# Fitting a nanobody to a Methanosarcina PIN domain

How can one small binding surface satisfy aromatic rings, aliphatic patches and charges of both signs? That is the problem posed by this site on a PIN domain-containing protein from Methanosarcina. The binder is a 118-residue nanobody. All structures and binding outcomes here are computed predictions, not measurements.

Target sequence: MIIFDASSIIYLLREAYFPRAFEISKKQGYDLAITEHVYKELETNPETFNLLNSCKDFIVIHNVDKKCISRISKRYPWLHEGEISVLCACIDKEQSGENYKCIINEIAGQLSSGFGIKANGTIDLLLGGKE

Starting nanobody: QVQLQESGGGLVQAGGSLRLSCAASGSISNIFSTGWYRQAPGKEREFVAAIASNGETGYADSVKGRFTISRDNAKNTVYLQMNSLKPEDTAVYYCAVRLYSDPTRDYWGQGTQVTVSS

Predicted complex (target, then binder):
């Protein structure tokens, strides 16, 4: 599973990169996902909601533990709930040993190693198919 | 929308001090948080300090006790007071703002150079 925050998934959708991202990810055996919290954030803006709805059958909505989100939100009050939920989803995947990638903005992404998240990716690496 | 104006960078000797400013204008009531980040040549940009709208602050371990982030609400300006500067603090320092209404984007300043000579 490749798990995106709000900024990353909207970048793919606005820039028309989503079809290529989907094809590459399916060849690698990954589903594309956002969290339910990211979905709710995107739902509040008609433009982002329309973009998301155009591709909703190709994106999994992942449920995330409220306790993890609450704990991290207290420690990092300068982070948005959506990106915290993506960190929580990636923590769960790392701990379970499931194959995953975490594609998250630069600000929240700096916390990944401190949470033991090892499968960080970028949109450029996904689209380029390198390494 | 929010516009950012950074200032206060420069050349300073090791052990010296600088104060960086990030002045915000536009939809400033929509600001969720403000942070400082830095990028040295050939390195990734890294977190330095942040202040949330509720006044809570956070710092990178490498700057704790030396740097202080603060906000002047009357001037809509966030400050980074940098004391006991070291050559390894040499970098371009960026201000970044995050908004309540748009979690899909962060707003970055153009950066200000800080150079600490030994």
């Amino acid at each position: 599973m490749i798990i995106f925050d709000a900024s990353s998934i909207i970048y793919l959708l606005r820039e028309a990169y989503f079809p290529r991202a989907f094809e590459i990810s399916k060849k690698q055996g990954y589903d594309l996902a956002i969290t339910e919290h990211v979905y709710k954030e995107l739902e509040t803006n008609p433009e982002t909601f329309n973009l998301l709805n155009s591709c909703k059958d190709f994106i999994v909505i992942h449920n995330v533990d409220k306790k993890c989100i609450s704990r991290i939100s207290k420690r990092y009050p300068w982070l948005h709930e959506g990106e915290i939920s993506v960190l929580c989803a990636c923590i769960d995947k790392e701990q379970s040993g499931e194959n995953y990638k975490c594609i998250i903005n630069e600000i929240a992404g700096q916390l990944s190693s401190g949470f033991g998240i090892k499968a960080n990716g970028t949109i450029d690496l996904l689209l380029g198919g390198k390494e | 929308q929010v516009q950012l104006q950074e200032s206060g960078g420069g050349l300073v000797q090791a052990g010296g001090s600088l104060r960086l400013s990030c002045a915000a204008s536009g939809s400033i009531s929509n600001i969720f948080s403000t942070g400082w980040y830095r990028q040295a040549p050939g390195k990734e940009r890294e977190f330095v300090a942040a202040i949330a709208s509720n006044g809570e602050t956070g710092y990178a371990d490498s700057v704790k006790g030396r740097f202080t982030i603060s906000r002047d609400n009357a001037k809509n300006t966030v400050y980074l007071q940098m004391n006991s500067l070291k050559p390894e603090d040499t970098a371009v320092y960026y201000c970044a703002v995050r908004l309540y209404s748009d979690p899909t984007r962060d707003y970055w300043g153009q950066g200000t150079q800080v150079t600490v000579s030994s």

Numbering is sequential along each chain and follows no antibody scheme. The binder initially uses its framework and all three variable loops, CDR1 to CDR3. Each candidate is built on, and compared with, the best design so far, called the baseline.

## F32K/R98I

In CDR1, F32 rests against target W78, L79 and H80. In CDR3, R98 hydrogen-bonds to the target's W78 backbone, forms a salt bridge with E83 and touches I107. Is the binder improved by F32K/R98I?

It appears not; predicted binding worsens sharply. No reliable pose emerges, and either mutation could be responsible.

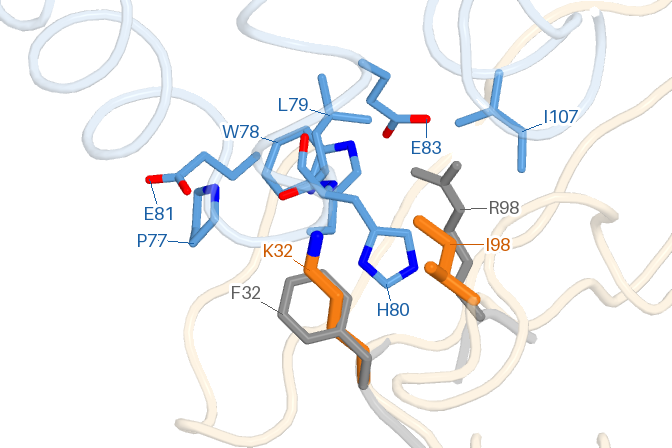
F32K/R98I overlaid on the earlier pose near target W78, H80 and E83, with old side chains gray, new ones orange and target residues blue. The close-ups each come from a single predicted structure, whose polar contacts are dashed; the text follows the consensus of the predictions, so the two can differ.

## L99V

CDR3 residue L99 hydrogen-bonds through its backbone to target H80. Is L99V an improvement over the baseline?

Yes, a predicted improvement, and it is carried forward. V99 only grazes H80, so the contacts do not explain the gain.

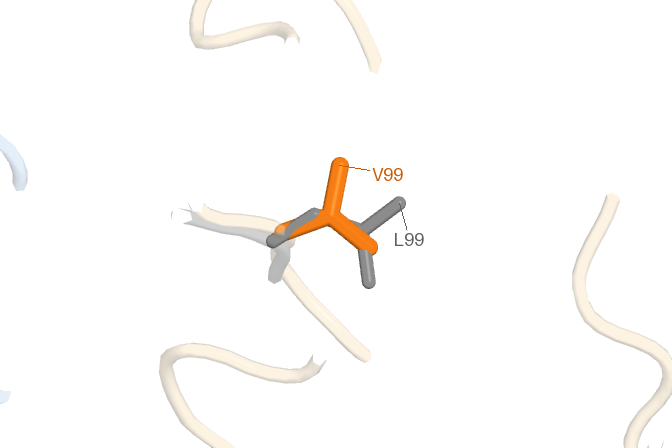
L99V, with no target residue near enough to draw.

## S33I

S33, in CDR1, lies against target W78 and hydrogen-bonds to its backbone. Does S33I reduce predicted affinity?

Yes, it falls steeply. The candidate cannot be placed confidently, perhaps because branched isoleucine is too bulky beside the tryptophan.

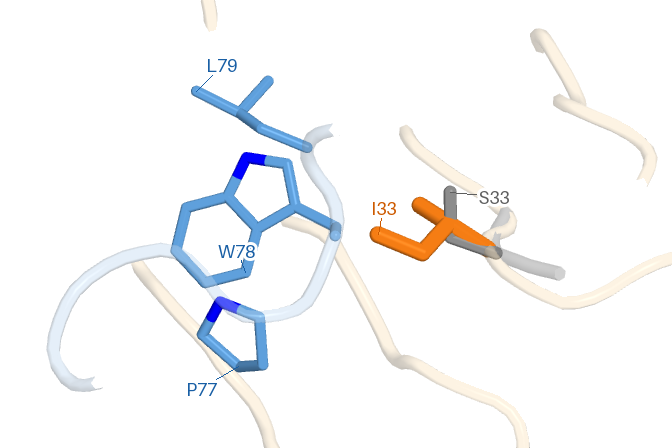
S33I overlaid on the earlier pose beside target P77, W78 and L79.

## S33A/P103A

S33 still bonds to target W78, while CDR3's P103 touches target E41 and H80. Does changing both to alanine strengthen binding?

Yes, modelled binding strengthens, and both mutations join the baseline. The alanines preserve the packing, although the serine's hydrogen bond disappears. Small size may matter more than that bond at position 33, but neither mutation can be credited alone.

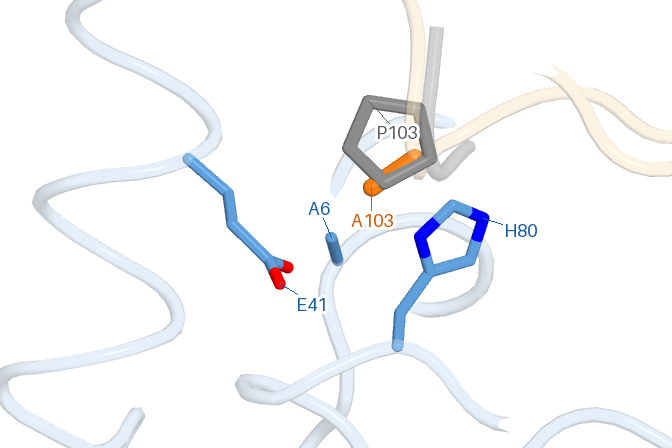
P103A with target A6, E41 and H80.

## T57F

T57, in CDR2, only brushes target W78. Is the binder improved by T57F?

It appears not; predicted binding hardly changes. F57 remains at the fringe of W78, which probably leaves its ring little to contribute. Binder F47 stops packing against target Q110. The baseline stands.

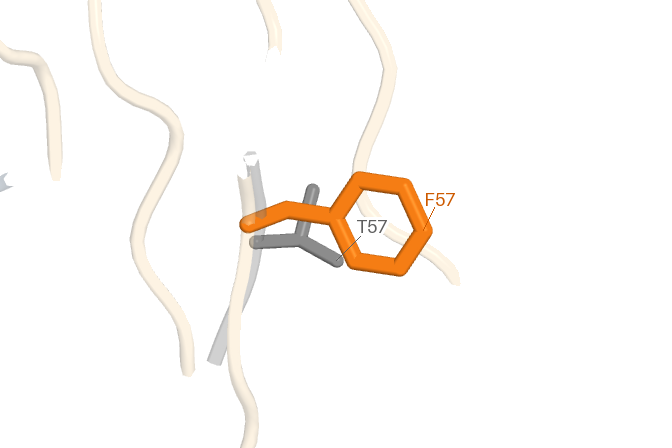
T57F, with no target residue within drawing distance.

## A103T

A103 sits against target E41 and H80. Is the A103T candidate better than the baseline?

No, it is predicted to be on par and is not kept. Threonine retains both contacts and hydrogen-bonds to E41, while packing against target Q110 shifts from binder F47 to Y37. The new bond may merely replace bonds to water.

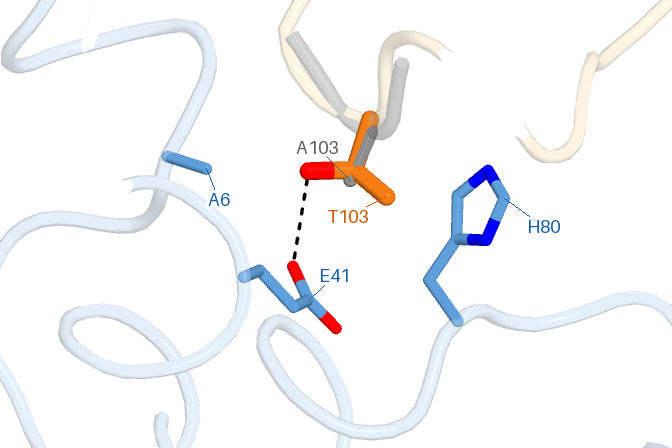
A103T beside target A6, E41 and H80.

## D102E

CDR3's D102 makes only glancing contact with target N45 and H80. Does D102E reduce affinity?

No, computed affinity increases, and the mutation is kept. E102 forms a salt bridge with target R14, hydrogen-bonds to T48 and lies against I10 and N45. One extra methylene apparently brings the same charge within reach of new partners.

Elsewhere, binder R98 and Y100 gain hydrogen bonds to target N105 and E41, respectively. Binder F32 loses its packing against target W78 and L79, and Y37 replaces F47 in packing against target Q110.

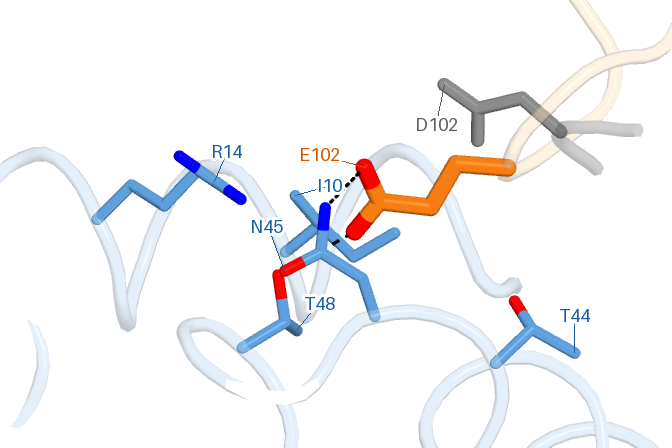
D102E among target I10, R14, N45 and T48.

## E56T

E56, in CDR2, leans on target P77. Does E56T strengthen binding?

No, predicted binding stays about the same, so E56 remains. Threonine also meets the proline, suggesting that this contact needs no charge.

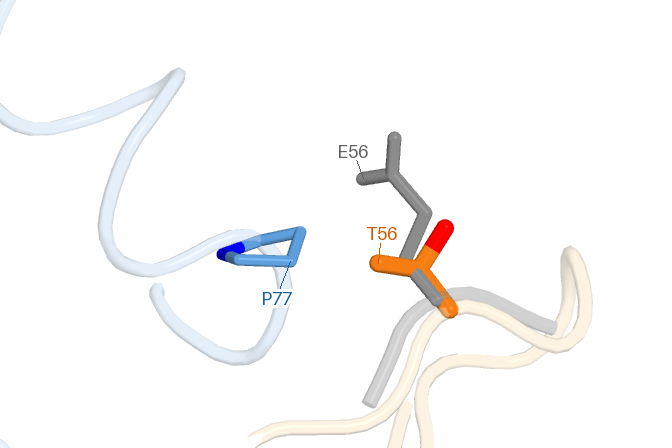
E56T next to target P77.

## Y100F

CDR3's Y100 touches target E41 and H80 and hydrogen-bonds to E41. Is the binder improved by Y100F, which removes the hydroxyl?

It appears not; the prediction is essentially unchanged, and tyrosine stays. F100 loses the bond but keeps both packing contacts, so the ring probably matters more than its hydroxyl.

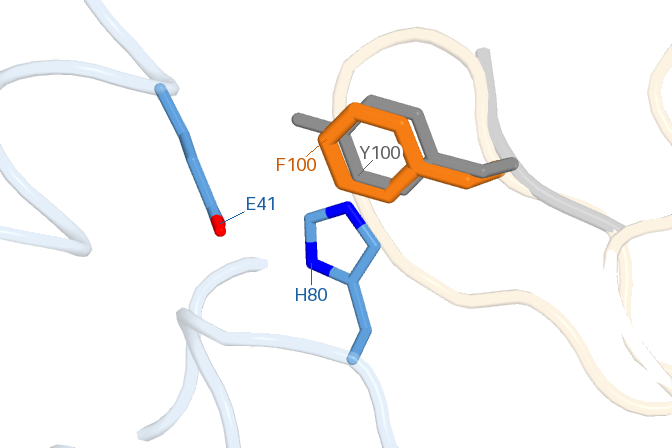
Y100F with target E41 and H80.

## F32I/G58R

F32 now rests on target H80, and CDR2's G58 scarcely reaches target W78. Is F32I/G58R an improvement over the baseline?

No, it is a predicted step backward. R58 hydrogen-bonds to the backbone of target K74 and R75 and touches P77 and W78, while binder T104 gains contact with target E83. However, I32 leaves H80 and only skims W78. Losing the ring may outweigh the added contacts, though the mutations are not tested separately.

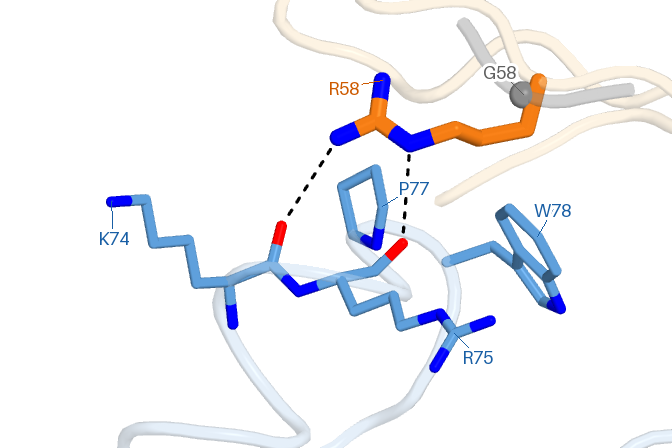
G58R near target K74, R75, P77 and W78.

## E56F/R98K

E56 touches target P77, while R98 engages the target's W78 backbone, E83, N105 and I107. Does E56F/R98K reduce affinity?

Yes, expected affinity drops greatly. F56 still meets P77. K98 keeps the E83 salt bridge and touches L79 and I107, but loses both hydrogen bonds. Binder R45 and F47 lose their backbone bonds to target Q110, binder A52 leaves P77, and binder D106 approaches the like-charged E83.

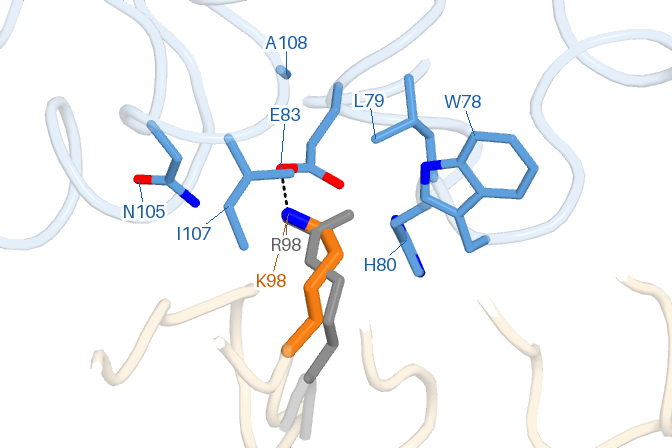
R98K amid target W78, L79, E83, N105 and I107.

## Y100K/T104P

Y100 engages target E41 and H80, while T104, also in CDR3, lightly touches target S7, H80, E83 and N105. Does Y100K/T104P strengthen binding?

No, modelled binding weakens. K100 keeps only H80, and P104 meets target A6 and H80. Binder E102 loses target I10, and binder A103 loses target A6 and S7. The missing ring, proline's backbone constraint or both may unsettle the loop.

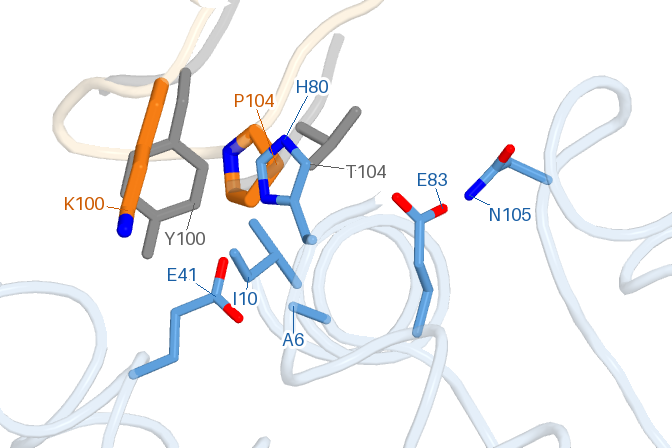
Y100K/T104P near target A6, I10, E41 and H80.

## R98K

R98 bonds to the target's W78 backbone, E83 and N105 and touches I107. Is the binder improved by R98K alone?

It appears not; predicted binding is far worse. The contact changes match those of E56F/R98K, so lysine is enough to cause the damage. New contacts from binder T104 to target E83 and N105, present in both candidates, do not compensate. Arginine's broad guanidinium group probably links several partners in a way that lysine's single amine cannot.

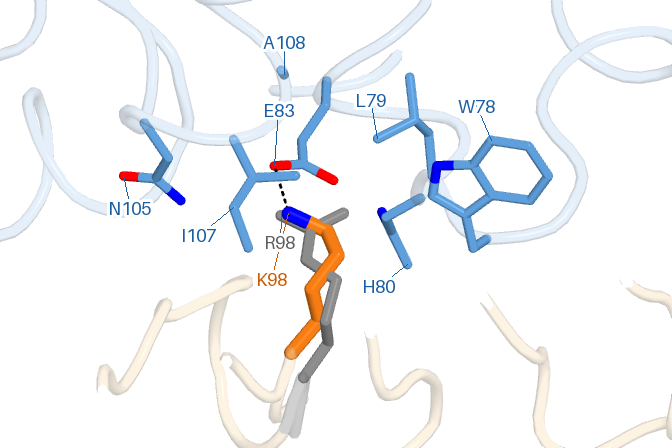
R98K with target W78, E83, N105 and I107.

## R98L/Y100R

R98 holds its polar network around target E83, and Y100 lies against target E41 and H80. Is R98L/Y100R better than the baseline?

No, it is a large predicted step backward, with no dependable pose. Leucine's side chain cannot make R98's polar bonds, and an arginine two positions away apparently offers no rescue.

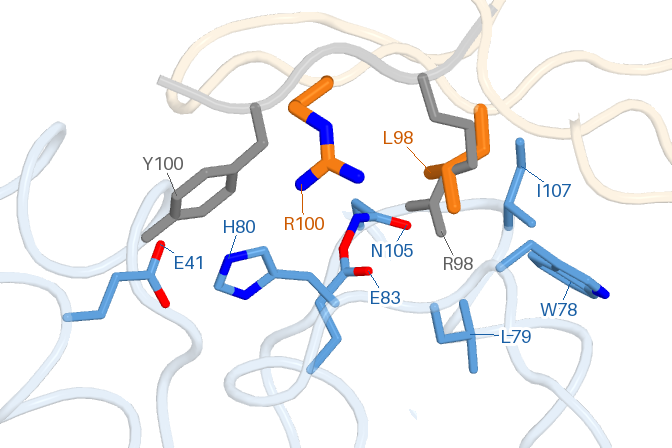
R98L/Y100R overlaid on the earlier pose near target E41, W78, H80 and E83.

## F32R

F32 packs against target H80. Does F32R reduce affinity?

Yes, computed affinity decreases sharply. R32 finds no lasting contact with the target. This single mutation suggests that a flexible, charged side chain is a poor substitute for the ring beside the histidine.

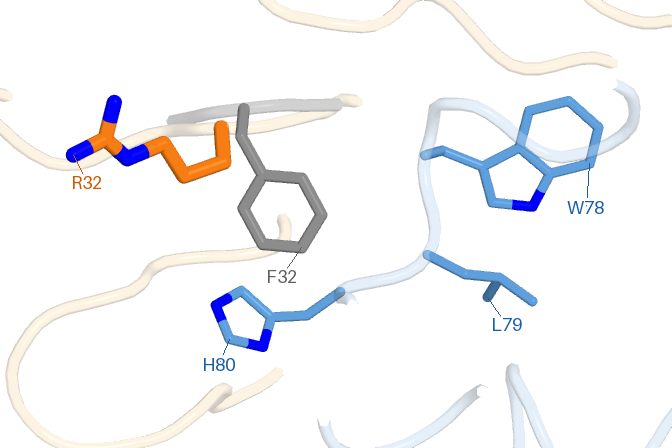
F32R beside target W78, L79 and H80.

## F32E/Y100D

F32 and Y100 both touch target H80, and Y100 also bonds to target E41. Does F32E/Y100D strengthen binding?

No, predicted binding becomes much weaker, and the pose is uncertain. Removing both rings probably costs packing, and D100 may also repel E41.

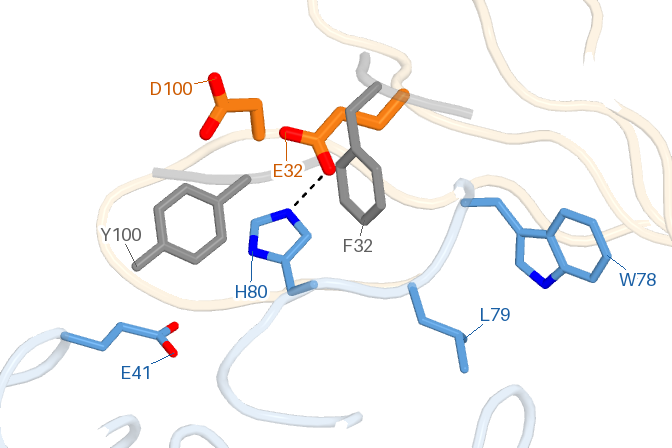
F32E/Y100D overlaid on the earlier pose near target E41, W78 and H80.

## Y100R/E102G

Y100 contacts target E41 and H80, while E102 reaches target I10, R14, N45 and T48. Is the binder improved by Y100R/E102G?

It appears not; modelled binding worsens. R100 forms a salt bridge with E41 and hydrogen-bonds to H80, but G102 merely grazes E41, and binder A103 loses target S7. Losing the glutamate's network is a plausible cause, although R100 may contribute.

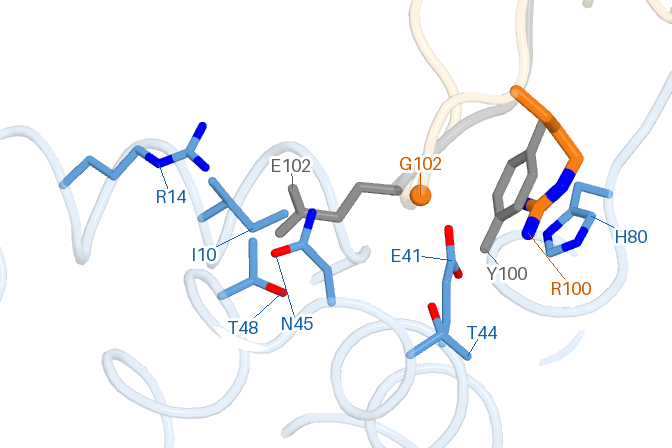
Y100R/E102G among target R14, E41, N45, T48 and H80.

## The resulting design

The best design carries S33A/L99V/D102E/P103A. It is predicted to bind far better than the starting nanobody, with a confidently modelled interface.

Final sequence: QVQLQESGGGLVQAGGSLRLSCAASGSISNIFATGWYRQAPGKEREFVAAIASNGETGYADSVKGRFTISRDNAKNTVYLQMNSLKPEDTAVYYCAVRVYSEATRDYWGQGTQVTVSS

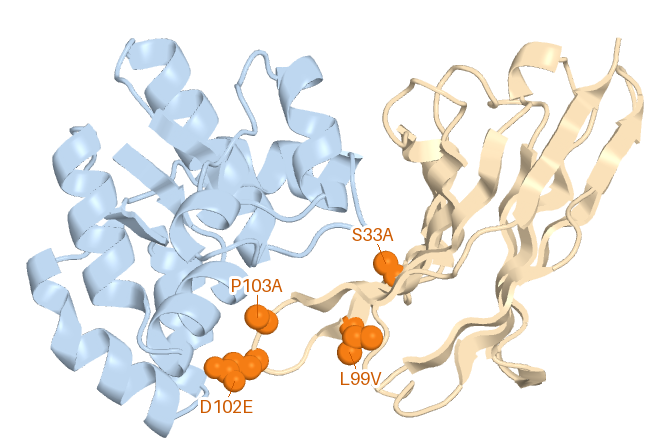
The final complex, with the target pale blue, the binder pale orange and side chains that differ from the start as orange spheres.

## What does this target want from a binder?

The predictions favor arginine at binder position 98, linking the target's W78 backbone, E83 and N105, and glutamate at 102, long enough to reach target R14 and T48. Around target H80 they favor aromatic rings: phenylalanine at 32, and tyrosine or phenylalanine at 100. A small residue suits 33, valine is preferred to leucine at 99, and alanine or threonine serves at 103.

Binder Y37, R45, F47 and W108 supply framework contacts across target W78, E106, I107 and Q110, though no candidate tests them. The single mutations at 56 and 57 make little predicted difference.

The predictions argue against replacing R98, even with lysine, placing a charge at 32 or adding bulk at 33. Charged residues at 100 also fare poorly, but they appear only alongside other mutations, so that warning is less certain.